The starting design was a nanobody directed at a phosphoesterase from Bacillales, and it sat on the target mainly through CDR2 and CDR3.

Target sequence: MKIIVMSDSHGDQETVKAVSSLSGDATFHCGDSELSFDDPLLENIHTVRGNCDLDSRFPSSVLVEVGNKKVLAVHGHEHDVKRSLMMLYYTAKEQGADIVLFGHSHLYGAEMKDSILFLNPGSTRRPRGGREATYAVIEWDETVRVSFCNIKGELVDSVEMKNLL

Starting nanobody: QVQLQESGGGLVQAGGSLRLSCAAAGRSVDDYYMGWFRQAPGKEREFVGTMGKGGSSRYYADSVKGRFIISRDNAKNTVYLQMNSLKPEDTAVYYCAASKVLRYEPSAYDYWGQGTQVTVSS

This is the structural model for those sequences.
């Protein structure tokens, strides 16, 4: 199974178009797209509302089954993710999520807690911490591989995990 | 271009189960987001769930998640809605629909079945 994850594109339509053209079993945008809910660029993307999104038709969260895994996507601005993942962790446990996607901080990263993968793809436009603009690819079969790619599709960082269950 | 036909509706007791079928002809179900919708008397048609192209992803409305399961059989070009733990509130006409795009509103779906009645008695 393979999912494509982006976030915090802040009106960068070209990058959203390029990342959404990648092949995967599902594609997610974790919010702050600053696009209209019915924008054609979002037609094949599970997109949530971020704090900078004016269009209230975006859901605050989505829970999508991909293969046999439950993928929760939120923006994270209502979960205090800049301080801690604890609120997001309790939300994930309540919803039975195996994978949690979030944005808001513009800092890419992956962390496993209690067999739940927490992933921020970073920002496609406004990265923080001196890092490149990124999106993420999550692949799983027997193991889990997280790849962070720059907007040119080049690998920036990766993590492999053996115990996603 | 794709033709859709629902079947499997009927009367069931609360707590019971039904499986709806959506047979497709003309095009493969793999080419579409295959959606299920329902319309209770006097209400607007509402989203129930969708299956992504290729069938590896599924998304459900909050009111049905954990109770309803979308599946498919590619050899029969058919999508299923397994409805478990049925409640009287699930009483509606159920529709199968197909779209080239991922959306949750009925207006985004180009192809529709005729509907099948599900009645859940207390």
């Amino acid at each position: 199974m393979k999912i494509i994850v982006m976030s915090d594109s802040h009106g960068d339509q070209e990058t959203v178009k390029a990342v959404s053209s990648l092949s995967g079993d599902a594609t997610f945008h974790c919010g702050d797209s600053e696009l209209s809910f019915d924008d054609p660029l979002l037609e094949n993307i599970h997109t949530v509302r971020g704090n900078c999104d004016l269009d209230s038709r975006f859901p605050s969260s989505v829970l999508v089954e991909v293969g046999n895994k439950k993928v929760l996507a939120v923006h994270g601005h209502e979960h205090d993710v800049k301080r801690s993942l604890m609120m997001l962790y309790y939300t994930a446990k309540e919803q039975g999520a195996d994978i949690v996607l979030f944005g808001h901080s513009h800092l890419y990263g992956a962390e496993m807690k209690d067999s739940i993968l927490f992933l921020n793809p970073g920002s496609t436009r406004r990265p923080r911490g001196g890092r490149e603009a990124t999106y993420a690819v999550i692949e799983w079969d027997e193991t889990v591989r997280v790849s962070f790619c720059n907007i040119k599709g080049e690998l920036v960082d990766s993590v492999e995990m053996k115990n996603l269950l | 271009q794709v033709q859709l036909q629902e079947s499997g509706g009927g009367l069931v007791q609360a707590g019971g189960s039904l499986r709806l079928s959506c047979a497709a002809a003309g095009r493969s179900v793999d080419d579409y987001y295959m959606g299920w919708f329902r319309q209770a008397p006097g209400k607007e048609r509402e989203f129930v769930g969708t299956m992504g192209k290729g069938g590896s992803s599924r998304y459900y409305a909050d009111s049905v998640k954990g109770r309803f399961i979308i599946s498919r059989d590619n050899a029969k070009n058919t999508v299923y809605l397994q409805m478990n733990s049925l409640k009287p509130e699930d009483t509606a006409v159920y529709y199968c629909a197909a779209s080239k795009v991922l959306r949750y509103e009925p207006s985004a779906y180009d192809y529709w079945g005729q509907g099948t009645q599900v009645t859940v008695s207390s």

Residues are numbered sequentially along each chain, not by an antibody scheme. All structures and binding effects described here were computed, and none was measured.

In CDR2, Arg58 paired its backbone with target Glu65 and formed a salt bridge to it, while Ser56, Ser57 and Tyr59 lay against the same strand and nearby residues. CDR3 covered the target from Asp38 to His46, with a backbone hydrogen bond from Leu102 to Glu43. Tyr33 in CDR1 hydrogen-bonded to target Asn44, and framework Lys65 to target Gln95. This design served as the first lead.

Round 1 checked V101L in silico, and it looked like a large downgrade. Binder Val101 had rested against Glu43, at a helical part of the target, but the variant could not be placed reliably. Leucine is longer and branches farther from the backbone, so the site may require a compact side chain.

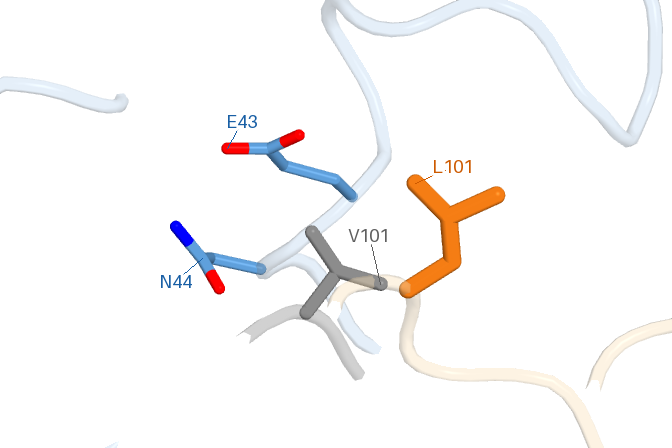
V101L beside target Glu43 and Asn44, with the old side chain gray, the new one orange and target residues blue. In every panel, a dashed line is a polar contact in that particular model; the text counts only contacts that most of the models share.

Under S57N/R58E/Y104S, in round 2, interaction was predicted to be strongly disfavoured. The replacements altered the binder residues touching target Val66, Glu65 and His46, and no dependable binding mode emerged. Glutamate at 58 would face the like charge of Glu65, although its effect could not be separated from the other two.

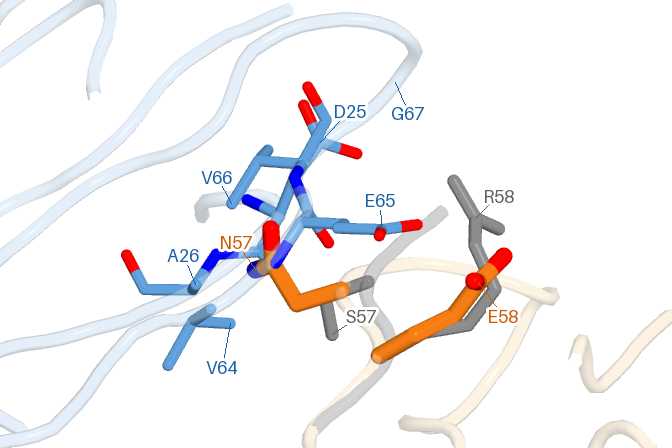
S57N and R58E laid onto the earlier pose, near target Asp25, Val64, Glu65 and Val66.

In round 3, the computed affinity of Y104F fell far below that of the current lead. Binder Tyr104 had hydrogen-bonded to target His46, and with phenylalanine the pose became uncertain. Since only the hydroxyl was removed, that bond probably helped anchor CDR3.

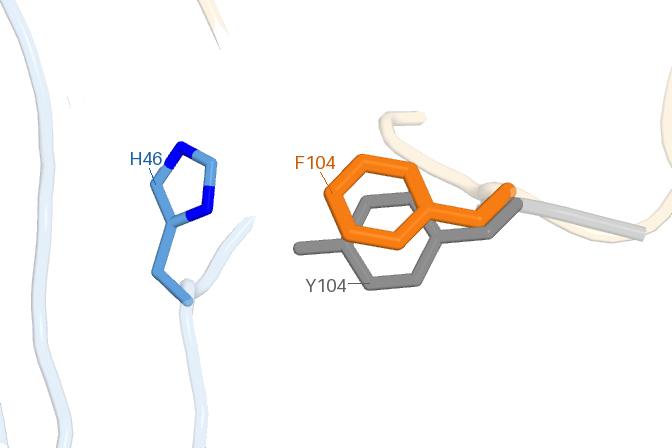
Y104F laid onto the earlier pose, next to target His46.

By the model's reckoning, L102N in round 4 was a weaker binder than the current lead. Leu102 had lain across target Asn44, Ile45 and His46, whereas the variant found no well-defined position. Asparagine is similar in size but polar, which suggested that this patch prefers a hydrophobic partner.

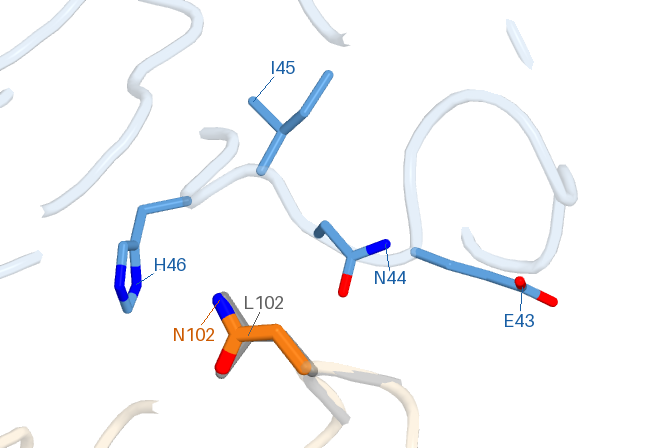
L102N with target Glu43, Asn44, Ile45 and His46.

Round 5 examined S57W/L102N/A108S, which looked much worse in silico. It repeated the polar replacement at 102, added bulk beside target Val66 and changed a CDR3 alanine that had no lasting contact. Without a trustworthy pose, the loss could not be divided among them.

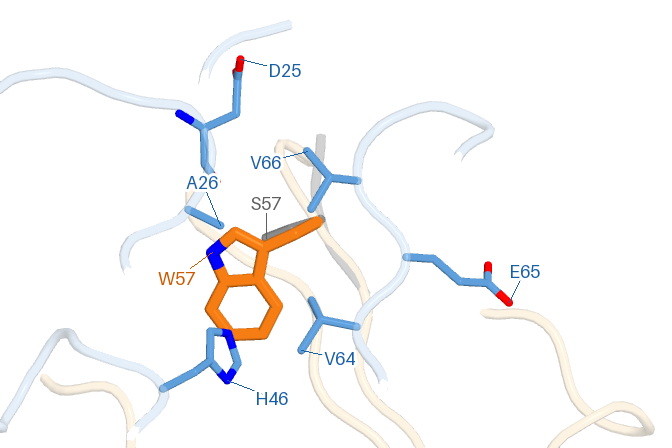
S57W laid onto the earlier pose, near target Ala26, His46, Val64 and Val66.

With R103G, in round 6, modelled binding was heavily disfavoured. Binder Arg103 had touched target Asp38 and Glu43 and hydrogen-bonded to the Asp39 backbone; the glycine variant did not settle on the target. Removing a long, positive side chain from this acidic patch, and loosening the loop as well, plausibly accounted for the result.

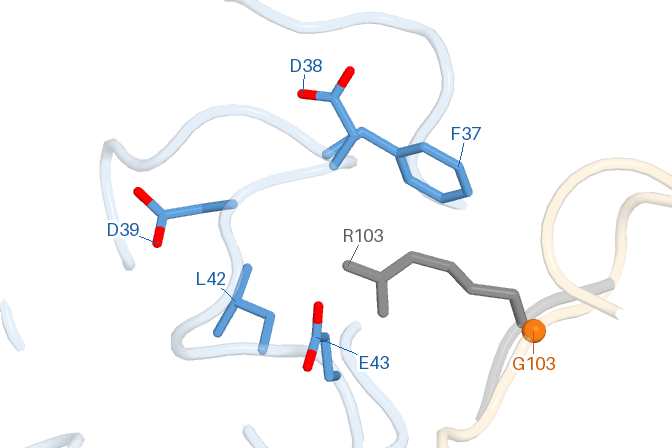
R103G laid onto the earlier pose, near target Phe37, Asp38, Asp39 and Glu43.

In round 7, the predicted affinity of Y59I improved on the current lead, and the replacement was carried forward. Tyr59 had packed against target His46, Val62 and Val64, while isoleucine only grazed Val62, Leu63 and Val64. Binder Arg103 gained contact with Phe37 but lost Glu43 and its bond to Asp39, and binder Lys65 lost its bond to Gln95. A smaller aliphatic residue may suit this hydrophobic strand, but the contacts did not clearly explain the gain.

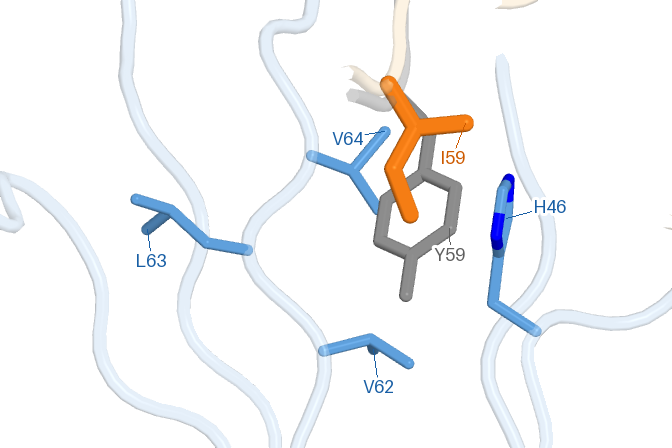
Y59I with target His46, Val62, Leu63 and Val64.

The model rated S56T/R58G/L102F, in round 8, a far weaker binder than the new lead. All three binder positions had made backbone hydrogen bonds, to target Gly67, Glu65 and Glu43 respectively, and the variant had no reliable pose. Glycine may have slackened the strand pairing, or the larger residues may have crowded their sites.

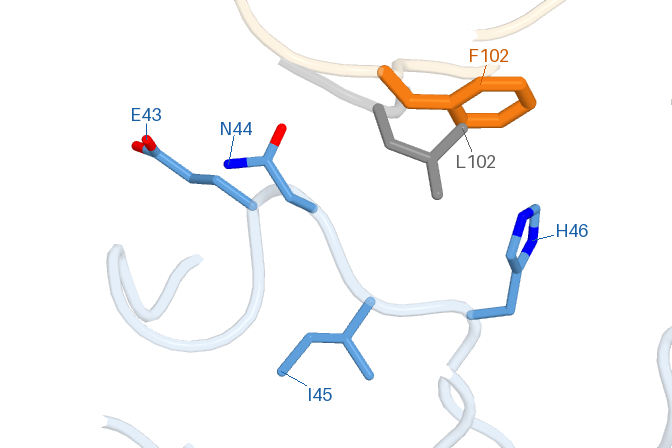
L102F laid onto the earlier pose, beside target Glu43, Asn44, Ile45 and His46.

Round 9 checked S57W alone in silico, and it looked like a major downgrade. Where serine had made only light contact, tryptophan packed against target Ala26, His46, Val64 and Val66, and binder Ile59 and Tyr104 gained contact with Val62. However, binder Arg58 lost its salt bridge, while Ser56 lost Met1 and exchanged its bond to Asp25 for one to that residue's backbone. In this background, the extra packing apparently did not repay the disturbance to its neighbours.

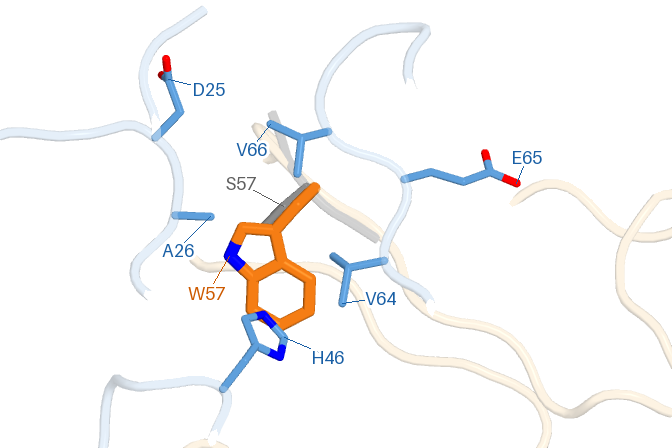
S57W with target Ala26, His46, Val64 and Val66.

Under L102I, in round 10, interaction was expected to be less favourable than in the current lead. Isoleucine kept the backbone bond to target Glu43 and the contacts with Asn44 and His46, and added Ile45. These contacts offered no reason for the decline.

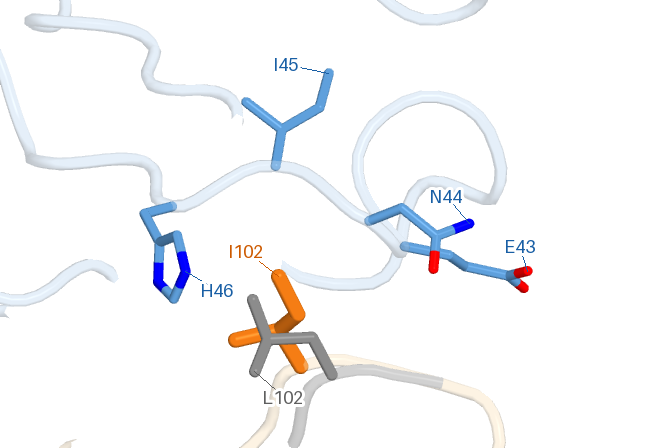
L102I with target Glu43, Asn44, Ile45 and His46.

In round 11, the computed affinity of R103Y declined sharply. In the current lead, Arg103 lay against target Phe37 and hydrogen-bonded to its backbone, but the tyrosine variant could not be positioned with confidence. Taken with the glycine result, this suggested that bulk alone could not replace arginine's charge and reach along the acidic loop.

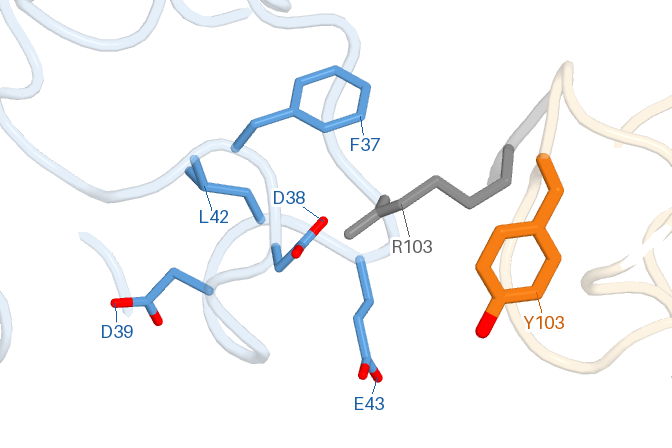
R103Y laid onto the earlier pose, near target Phe37, Asp38, Asp39 and Glu43.

By the model's estimate, R58T/L102S/R103K in round 12 bound much more weakly than the current lead. It removed the charge facing target Glu65, put a small polar residue against Asn44 and His46, and replaced the guanidinium near Phe37. The pose was unresolved, and whether lysine alone would serve at 103 remained open.

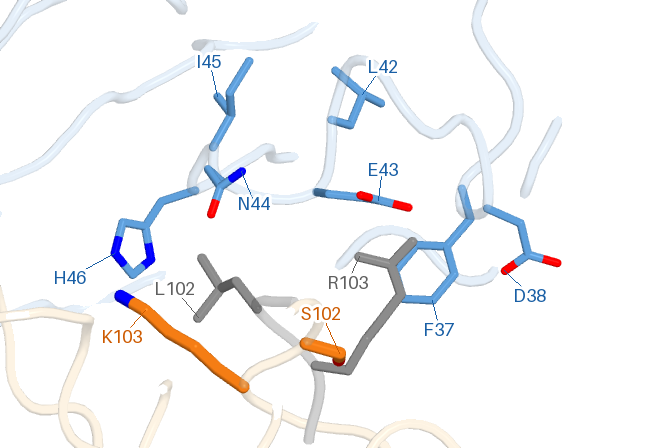
L102S and R103K laid onto the earlier pose, near target Phe37, Asp38, Glu43 and His46.

Round 13 checked S57W/L102I/E105V in silico; it looked like a large upgrade and became the current lead. Trp57 and Ile102 made the same contacts as they had individually. Val105 packed against target Phe37, where glutamate had made no stable contact, and binder Ile59 engaged Val62 and Leu63. Binder Ser56 again lost Met1 and shifted its bond to the Asp25 backbone, and Tyr33 stopped packing on Asn44.

Two of these replacements had each lowered predicted binding in this same background, so their value depended on context. Valine at 105 plausibly helped by covering an aromatic residue and removing a negative charge near an acidic loop. It was never tested alone, however, so the gain belonged to the combination.

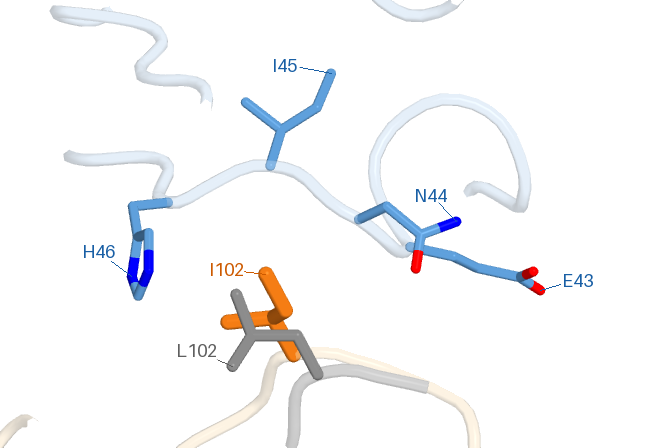
L102I, one of this round's replacements, with target Glu43, Asn44, Ile45 and His46.

Under Y33N, in round 14, interaction was predicted to be favoured, and the replacement was retained. The tyrosine's hydrogen bond to target Asn44 disappeared, and asparagine made no persistent contact. Instead, binder Lys53 bonded to Asn44, and Arg103 gained packing and a hydrogen bond at the Asp38 backbone while releasing Leu42. Binder Ile59 lost contact with Val64. The benefit seemed indirect, with the smaller residue perhaps making room for Lys53.

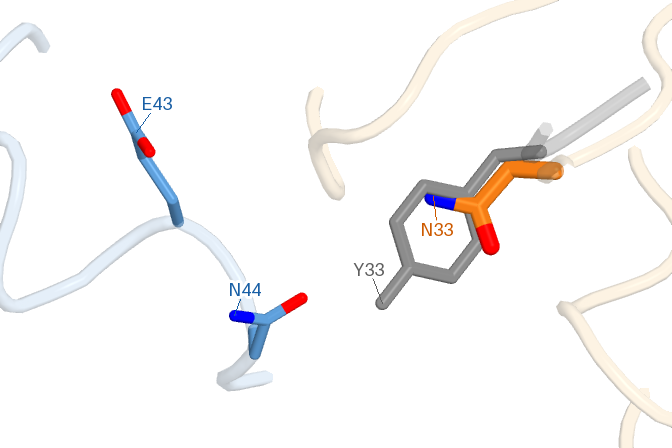
Y33N near target Glu43 and Asn44.

In round 15, the modelled affinity of S56W dropped below that of the current lead. Tryptophan still touched target Asp25 and kept the backbone pairing with Gly67, but the hydrogen bond to the Asp25 backbone was lost, as was the contact of binder Tyr60 with Glu65. This polar edge appeared to suit a small hydroxyl better than a large ring.

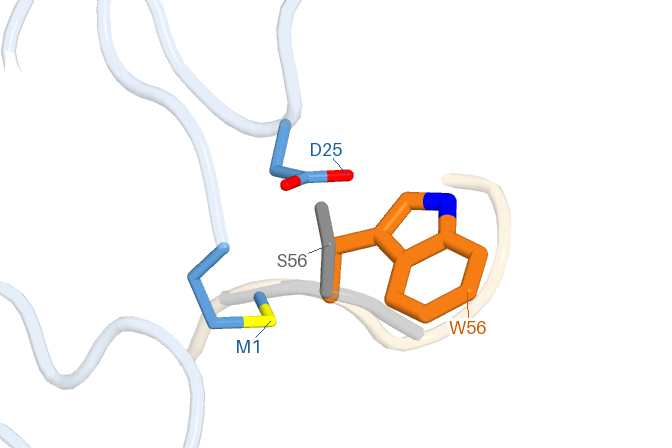
S56W beside target Met1 and Asp25.

The model judged R58Y/I59V/Y104I, in round 16, a far weaker binder than the current lead. It changed the residue paired with target Glu65, trimmed the one against Val62 and removed the tyrosine that bonded to His46 and packed on Pro59 and Val62. No credible pose remained. The result was consistent with the earlier sensitivity of Tyr104, although it did not isolate that position.

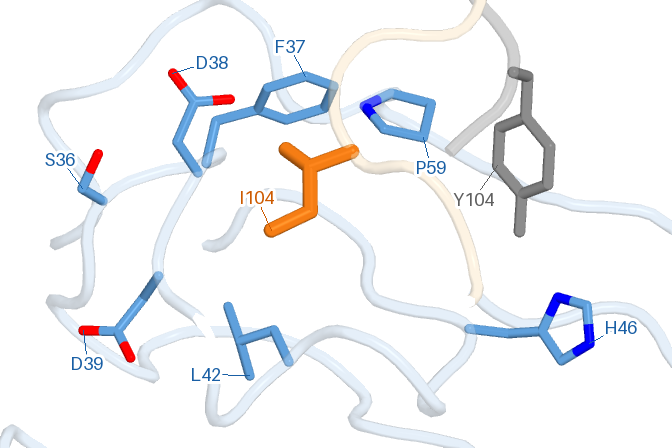
Y104I laid onto the earlier pose, near target Phe37, Leu42, His46 and Pro59.

The best design overall was the round 14 variant, Y33N/S57W/Y59I/L102I/E105V. It was predicted to bind far better than the starting nanobody, with a confidently modelled interface.

Final nanobody: QVQLQESGGGLVQAGGSLRLSCAAAGRSVDDYNMGWFRQAPGKEREFVGTMGKGGSWRIYADSVKGRFIISRDNAKNTVYLQMNSLKPEDTAVYYCAASKVIRYVPSAYDYWGQGTQVTVSS

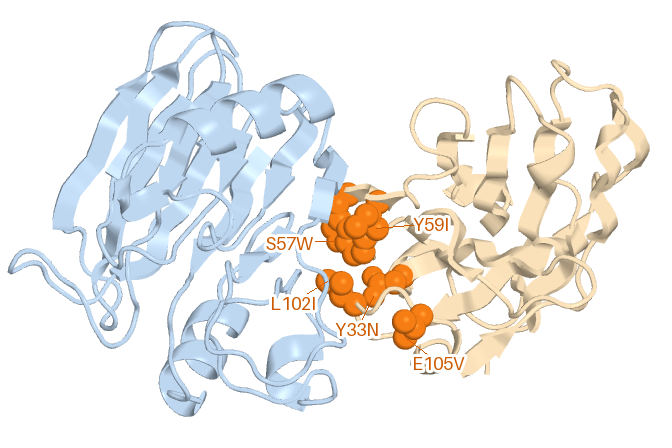
The whole final complex, with the target pale blue, the binder pale orange and side chains that differ from the start as orange spheres.

For this target, the predictions favoured a binder held by backbone hydrogen bonds from positions 56, 58 and 102 to target Gly67, Glu65 and Glu43. In CDR3, they favoured compact valine at 101, an aliphatic residue at 102, arginine at 103 along the target's Phe37 to Asp39 loop, and tyrosine at 104 to bond with His46. In CDR2, they favoured serine at 56 beside Asp25 and isoleucine at 59 against Val62, with asparagine at 33 in CDR1 and Lys53 reaching target Asn44. Arg58 was always retained, though it was only changed in combinations and its salt bridge was absent from the final model. Trp57 and Ile102 were favoured only together with Val105 against target Phe37. The predictions argued against added bulk at 56 or 101, a polar residue at 102, replacing Arg103 and removing the Tyr104 hydroxyl.